Q: The target is a DUF6984 domain-containing protein from Burkholderiaceae, possibly just one domain of it, and the binder is a 63-residue minibinder.

Target: MIQILAEERKKLLRRMGELGNFPSIKLVLDENLIVEDLNDGGMGSFKIILPLEYQGKNTGQSAIDVVSEDVDGVMLIASLFLNERGFPCEVDIWKVDFSTLVRLPTTWELANFPRFPGSGTGENSC

Starting binder: GMSREAKDRVKALMPEYGNAAMDALKNGDTEEYGRLADELFDNHLREDAIQVLHIVHEAVARQ

A model of the two together, with the target as the first chain:
């Protein structure tokens, strides 16, 4: 579904921008951004359809991962993907048991997972 | 951060290994946890196995 960026999604983007020091996020959040829900089984992932002047190729590598819990106690992992120009273009939300998201939380913290250099390839523009 | 391909591989392992390992940890079933961890490292990429188990431990710790 294509829609205007809802407030709870905006809070998540803002938090990721703060934790990762991505000032480009604050810059684009002054706009009424359009987003498209991704087909992930209702876990809440979305693509950001940026204004043309900010568009670029998705890097395919998460810039930051943050964690929280849904109201049912199941852990959520949100990953921010930037395009090659440094603007936010996708948020992957993974509920670790793959059940449907009940409510997107408003508090998120840095993930404490090991990092392995990826060989990810670029993806479609956003 | 993790590449999308690595995230997809790790996600694919969670139903078979991750959920069972979380249950084993919650129940204190160290023998079952050990069996699952051994199977995971024996049959899959080391990096992916490490990620699955870190996710499992973080998920249990948050409950």
């Amino acid at each position: 579904m294509i829609q205007i960026l809802a407030e709870e999604r905006k809070k998540l983007l803002r938090r990721m921008g703060e934790l990762g020091n991505f000032p480009s996020i604050k810059l684009v959040l002054d706009e009424n951004l359009i987003v498209e829900d991704l087909n992930d089984g209702g876990m809440g992932s979305f693509k950001i359809i940026l204004p043309l002047e900010y568009q670029g190729k998705n890097t395919g590598q998460s810039a930051i991962d943050v964690v929280s819990e849904d109201v049912d106690g199941v852990m959520l992992i949100a990953s921010l993907f930037l395009n090659e120009r440094g603007f936010p273009c996708e948020v992957d939300i993974w509920k670790v048991d793959f059940s449907t998201l009940v409510r997107l939380p408003t508090t998120w913290e840095l993930a404490n997972f090991p990092r392995f250099p990826g060989s990810g390839t670029g993806e479609n523009s956003c | 951060g993790m590449s999308r391909e690595a995230k997809d591989r790790v996600k694919a392992l969670m139903p078979e290994y991750g959920n069972a390992a979380m249950d084993a940890l919650k129940n204190g079933d160290t023998e079952e946890y050990g069996r699952l961890a051994d199977e995971l490292f024996d049959n899959h990429l080391r990096e992916d196995a490490i990620q699955v188990l870190h996710i499992v431990h973080e998920a249990v710790a948050r409950q």

Where do they meet?

A: The binder's first and third helices lie across target strands bearing hydrophobic Met75, Ile77, Phe81 and Trp94 and acidic Glu69, Glu90 and Asp92. Target loops add Phe98, Phe113, Pro114 and Phe116. Every structure here is predicted, and every verdict on binding is computed from those structures, not measured. Each candidate is compared with the baseline, the best design up to that point.

Q: Binder Glu47, in the third helix, rests against target Phe116. How does E47W change predicted binding?

A: It erodes it. Tryptophan keeps Phe116 and also reaches target Pro117, so the contacts don't explain the loss.

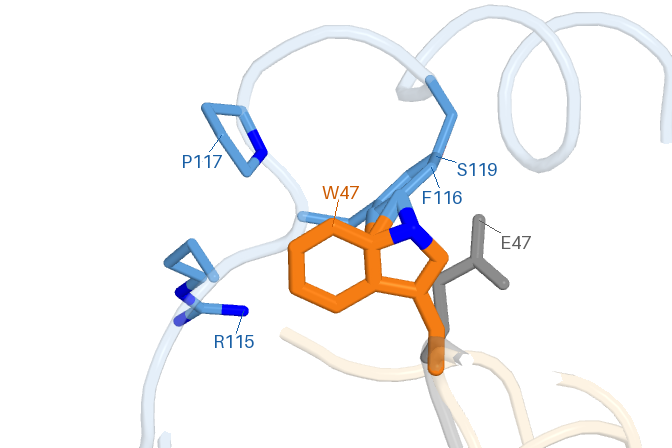
E47W near target Phe116 and Pro117, with the old side chain gray, the new one orange and target residues blue. The close-ups each come from a single predicted structure, whose polar contacts are dashed; some don't hold up in repeat predictions, and the text doesn't count them.

Q: Binder Ala6, in the first helix, has no lasting target contact. Is the A6Q candidate predicted to bind more strongly?

A: Yes, and it becomes the baseline. Gln6 reaches target Phe116, displacing binder Ile50 there, while binder Glu5 gains hydrogen bonds to target Ser119 and Gly120. The longer side chain probably helps engage this loop.

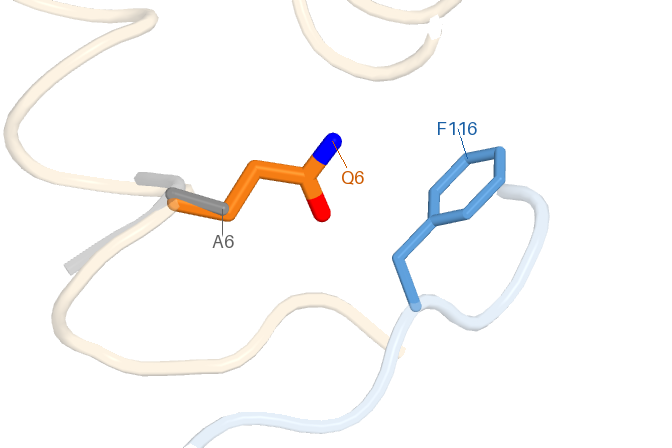
A6Q beside target Phe116.

Q: Binder Arg4, at the start of the first helix, forms salt bridges with target Glu90 and Glu123 and a backbone hydrogen bond with target Gly60. Would R4H tighten or loosen the modelled grip?

A: Loosen it greatly. Histidine keeps the backbone bond and hydrogen-bonds to Glu90, but both salt bridges vanish. A short, mostly neutral ring seems a poor partner for two acids.

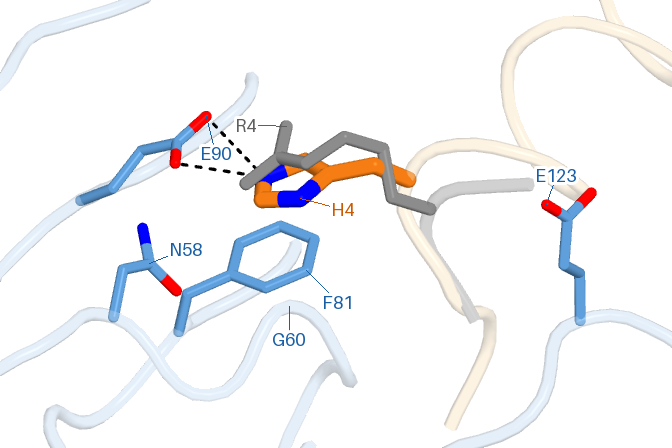
R4H among target Gly60, Phe81, Glu90 and Glu123.

Q: Next door, binder Glu5 hydrogen-bonds to target Ser119 and Gly120. Does E5M undermine what the baseline does well?

A: Yes, predicted binding falls sharply. Methionine finds no lasting partner, and binder Gln6 and Gln51 also lose contacts with the target loop. A greasy side chain may be ill suited to this polar spot.

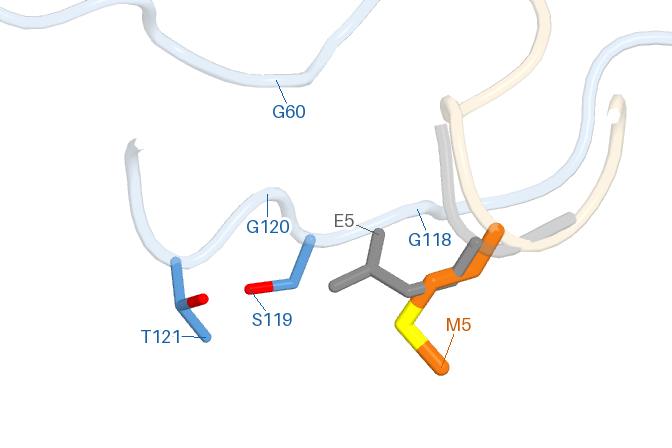
E5M near target Ser119 and Gly120.

Q: Binder Lys11, in the first helix, pairs with target Asp92 and lies along Trp94 and Phe98. What does K11Y do to predicted binding?

A: It erodes it severely. The complex can no longer be modelled reliably, so there are no new contacts to read. Plausibly, lysine offers a slim chain for the rings and a charge for the acid, a combination tyrosine lacks.

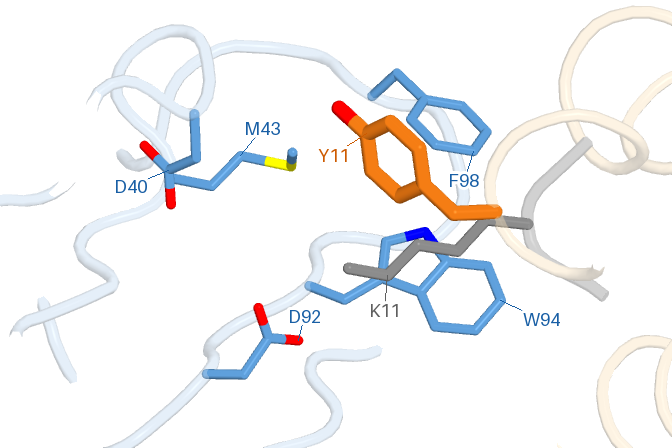
K11Y with target Asp92, Trp94 and Phe98.

Q: Binder Arg62, ending the third helix, touches target Val67 and Met75 and forms a salt bridge with Glu69. Is the R62Y candidate expected to bind more strongly?

A: No, far more weakly. Of those partners, tyrosine keeps only Val67. Losing both the charge pair and the Met75 contact probably frees this end of the helix.

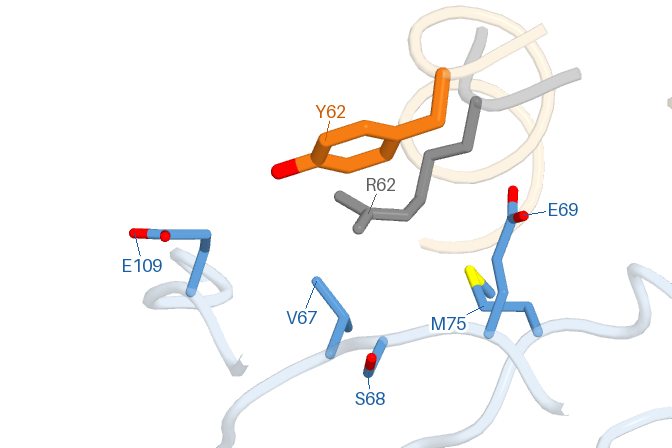
R62Y with target Val67, Glu69 and Met75.

Q: Binder Ile55, in the third helix, nestles among target Ile77, Trp94 and Phe113. Would I55Y tighten or loosen the predicted grip?

A: Loosen it drastically, leaving the binder's placement uncertain. That hydrophobic pocket likely has no room for a long ring with a polar tip.

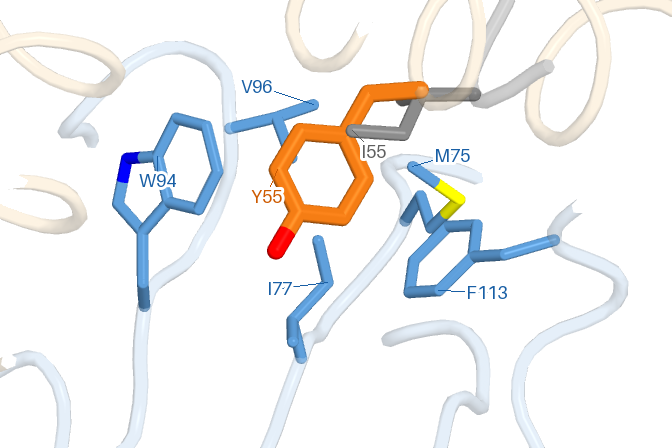
I55Y among target Ile77, Trp94 and Phe113.

Q: Binder Gln6 leans on target Phe116. Does Q6V undermine the baseline?

A: Yes, it is predicted to bind more weakly. Valine makes no lasting contact, and binder Glu5 loses bonds to target Ser119 and Gly120. Like alanine, valine seems too short to reach, and it also favors helices less.

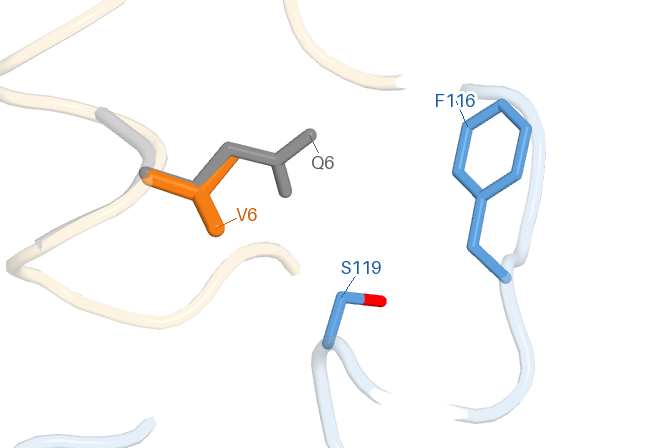
Q6V near target Phe116 and Ser119.

Q: Back at binder Glu47, against target Phe116, how does E47H change predicted binding?

A: It erodes it heavily. Histidine still touches Phe116, but binder Gln6 loses that ring and Glu5 loses loop hydrogen bonds. The target loop may shift, though that hardly explains so large a drop.

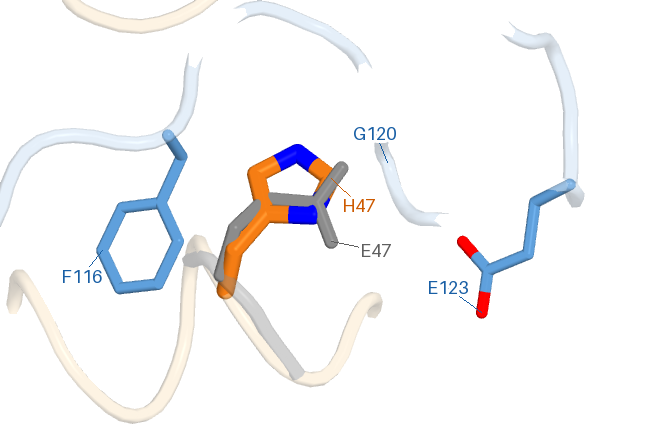
E47H near target Phe116, Gly120 and Glu123.

Q: Binder Gln51, in the third helix, touches target Phe116 and hydrogen-bonds to the backbone of Pro114. Is the Q51M candidate predicted to bind more strongly?

A: No, it appears comparable, so the baseline stays. Methionine settles against target Phe113 and Pro114, perhaps trading a hydrogen bond for equally useful hydrophobic contact. Binder Glu5 loses loop bonds here too, so those may be dispensable.

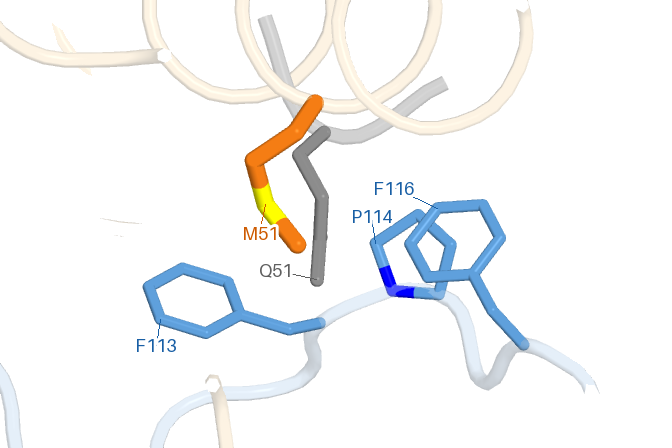
Q51M with target Phe113, Pro114 and Phe116.

Q: Binder Pro15, within the first helix, touches target Phe98. Would P15K tighten or loosen the modelled grip?

A: Tighten it greatly, making this the baseline. Lysine keeps Phe98, binder Met14 now reaches it too, and binder Ile50 meets target Pro114, although Glu5 loses loop bonds. Proline cannot donate a helical backbone hydrogen bond, so removing it probably lets the helix seat better.

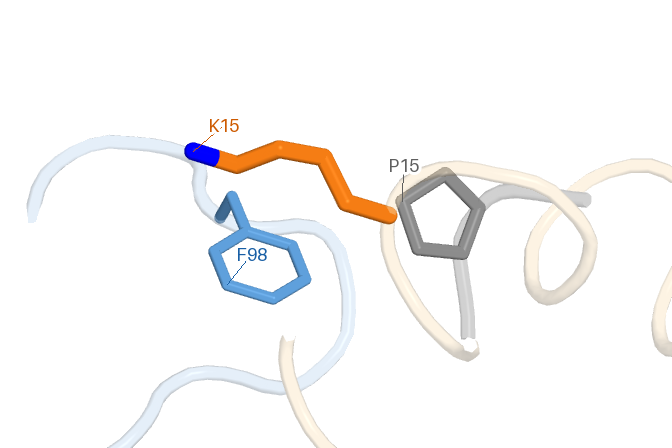
P15K beside target Phe98.

Q: In this baseline, binder Arg4 touches target Phe81 and still pairs with Glu90 and Glu123. Does R4N undermine that?

A: Yes, with a large predicted loss. Asparagine retains target Gly60 and Phe81 but reaches neither acid, presumably being too short and lacking the charge.

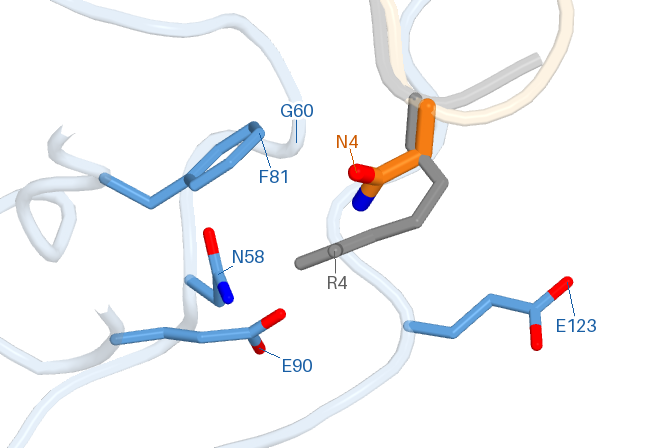
R4N among target Gly60, Phe81, Glu90 and Glu123.

Q: How does R4A, at that same salt-bridging arginine, change predicted binding?

A: It erodes it steeply. The backbone bond to target Gly60 and a touch on Phe81 survive, but they apparently cannot make up for the missing salt bridges.

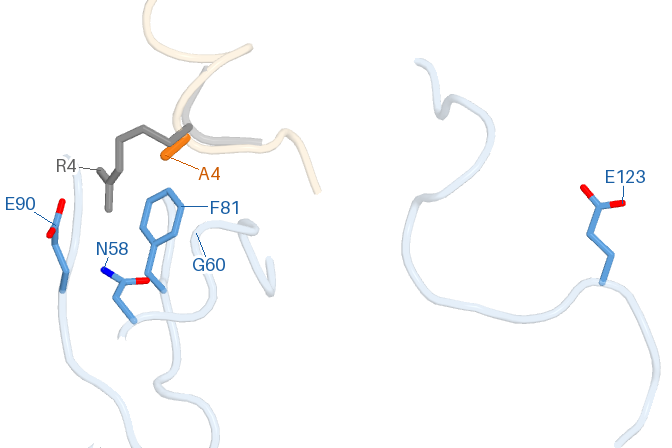
R4A among target Gly60, Phe81, Glu90 and Glu123.

Q: And is R4L, replacing the same arginine, expected to bind more strongly than the baseline?

A: No, more weakly, though the loss is smaller than with the other replacements. Leucine also misses both acids. Its hydrophobic bulk against target Phe81 may partly stand in for arginine's long stem.

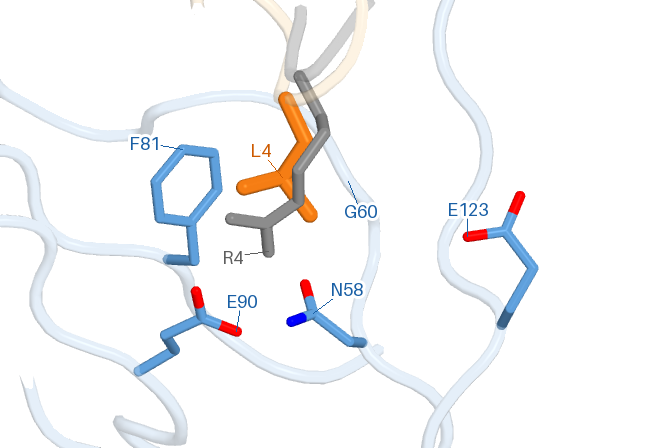
R4L among target Gly60, Phe81, Glu90 and Glu123.

Q: Binder Lys15 lies against target Phe98. Would K15W tighten or loosen the predicted grip?

A: Neither, likely, and lysine stays. Tryptophan touches the same ring. That such different side chains do equally well suggests the earlier gain came mainly from removing proline.

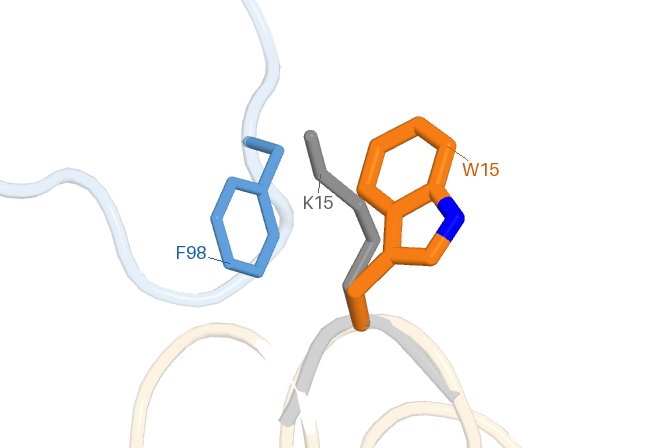
K15W beside target Phe98.

Q: Binder Glu47 still rests on target Phe116. Does E47F undermine the baseline?

A: No, it keeps pace in the predictions, and glutamate stays. Phenylalanine holds the same contact. Tryptophan and histidine did too, on earlier baselines, so touching Phe116 doesn't explain how these rings differ.

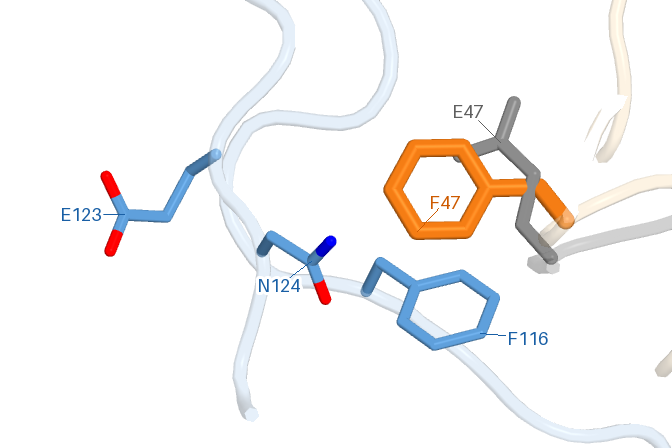
E47F near target Phe116, Glu123 and Asn124.

Q: Binder Met14, in the first helix, contacts target Trp94 and Phe98. What does M14W do to predicted binding?

A: It erodes it badly. Tryptophan keeps Trp94 and hydrogen-bonds to the backbone of target Val96, but loses Phe98. Binder Arg4, Ile50 and His54 each lose a contact too, suggesting the rigid ring nudges the whole binder out of position.

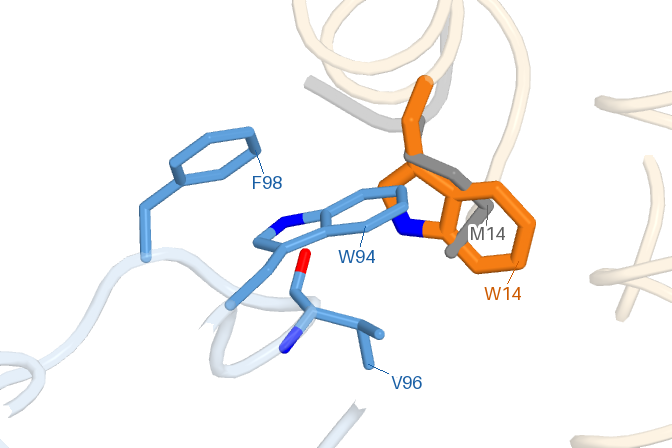
M14W with target Trp94, Val96 and Phe98.

Q: Binder Lys7, in the first helix, hydrogen-bonds to target Ser79 and forms a salt bridge with Asp92. Is the K7L candidate predicted to bind more strongly?

A: Yes, and it becomes the baseline. Leucine fits against target Phe81, Asp92 and Trp94, while binder Arg4 swaps its salt bridge with Glu123 for one with Asp92. A hydrophobic side chain likely suits the space between the rings, with the acid still paired by Arg4 and Lys11.

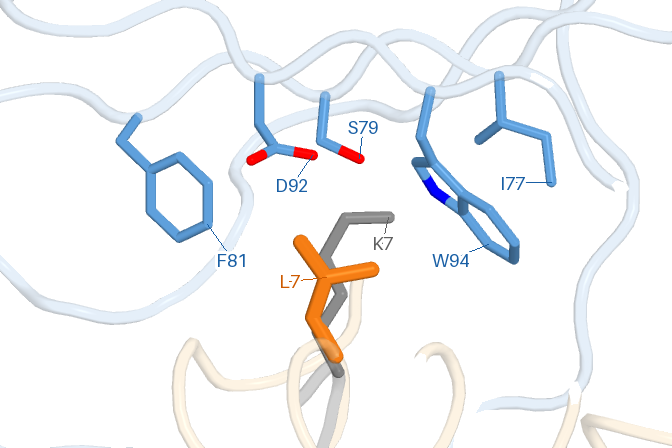
K7L among target Ser79, Phe81, Asp92 and Trp94.

Q: Which design comes out best overall?

A: The one carrying A6Q, P15K and K7L. Its interface is modelled with confidence, and it is predicted to bind far better than the starting binder.

Final binder: GMSREQLDRVKALMKEYGNAAMDALKNGDTEEYGRLADELFDNHLREDAIQVLHIVHEAVARQ

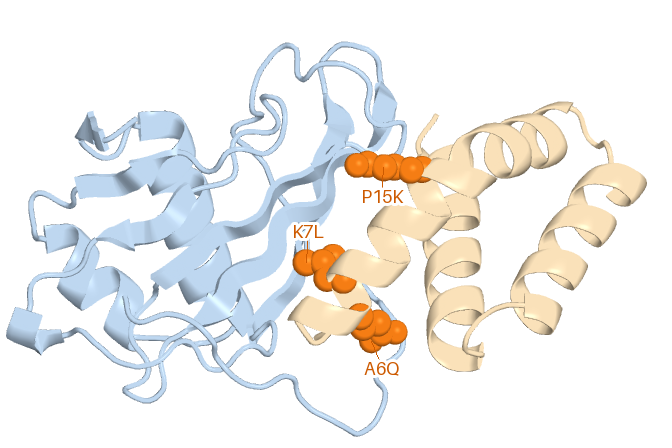
The whole final complex, with the target pale blue, the binder pale orange and side chains that differ from the start as orange spheres.

Q: What does this target want from a binder?

A: The predictions favor nonaromatic hydrophobic side chains around target Trp94, supplied by binder Leu7, Val10, Met14 and Ile55. They also favor long, positively charged ones at the target's acids: binder Arg4 for Glu90 and Asp92, Lys11 for Asp92, and Arg62 for Glu69. Position 7 shows that one salt bridge can be traded for hydrophobic contact when neighbors cover the acid.

The first helix does better without proline at 15, where lysine and tryptophan serve equally. Glutamine is preferred over alanine or valine at 6, though its Phe116 contact doesn't persist in the final model. Position 51 accepts glutamine or methionine, and 47 accepts glutamate or phenylalanine.

The predictions argue against replacing Arg4, and against methionine at 5, tryptophan or histidine at 47, tryptophan at 14, and tyrosine at 11, 55 or 62. Despite the target's many aromatic residues, none of the aromatic mutations improves predicted binding.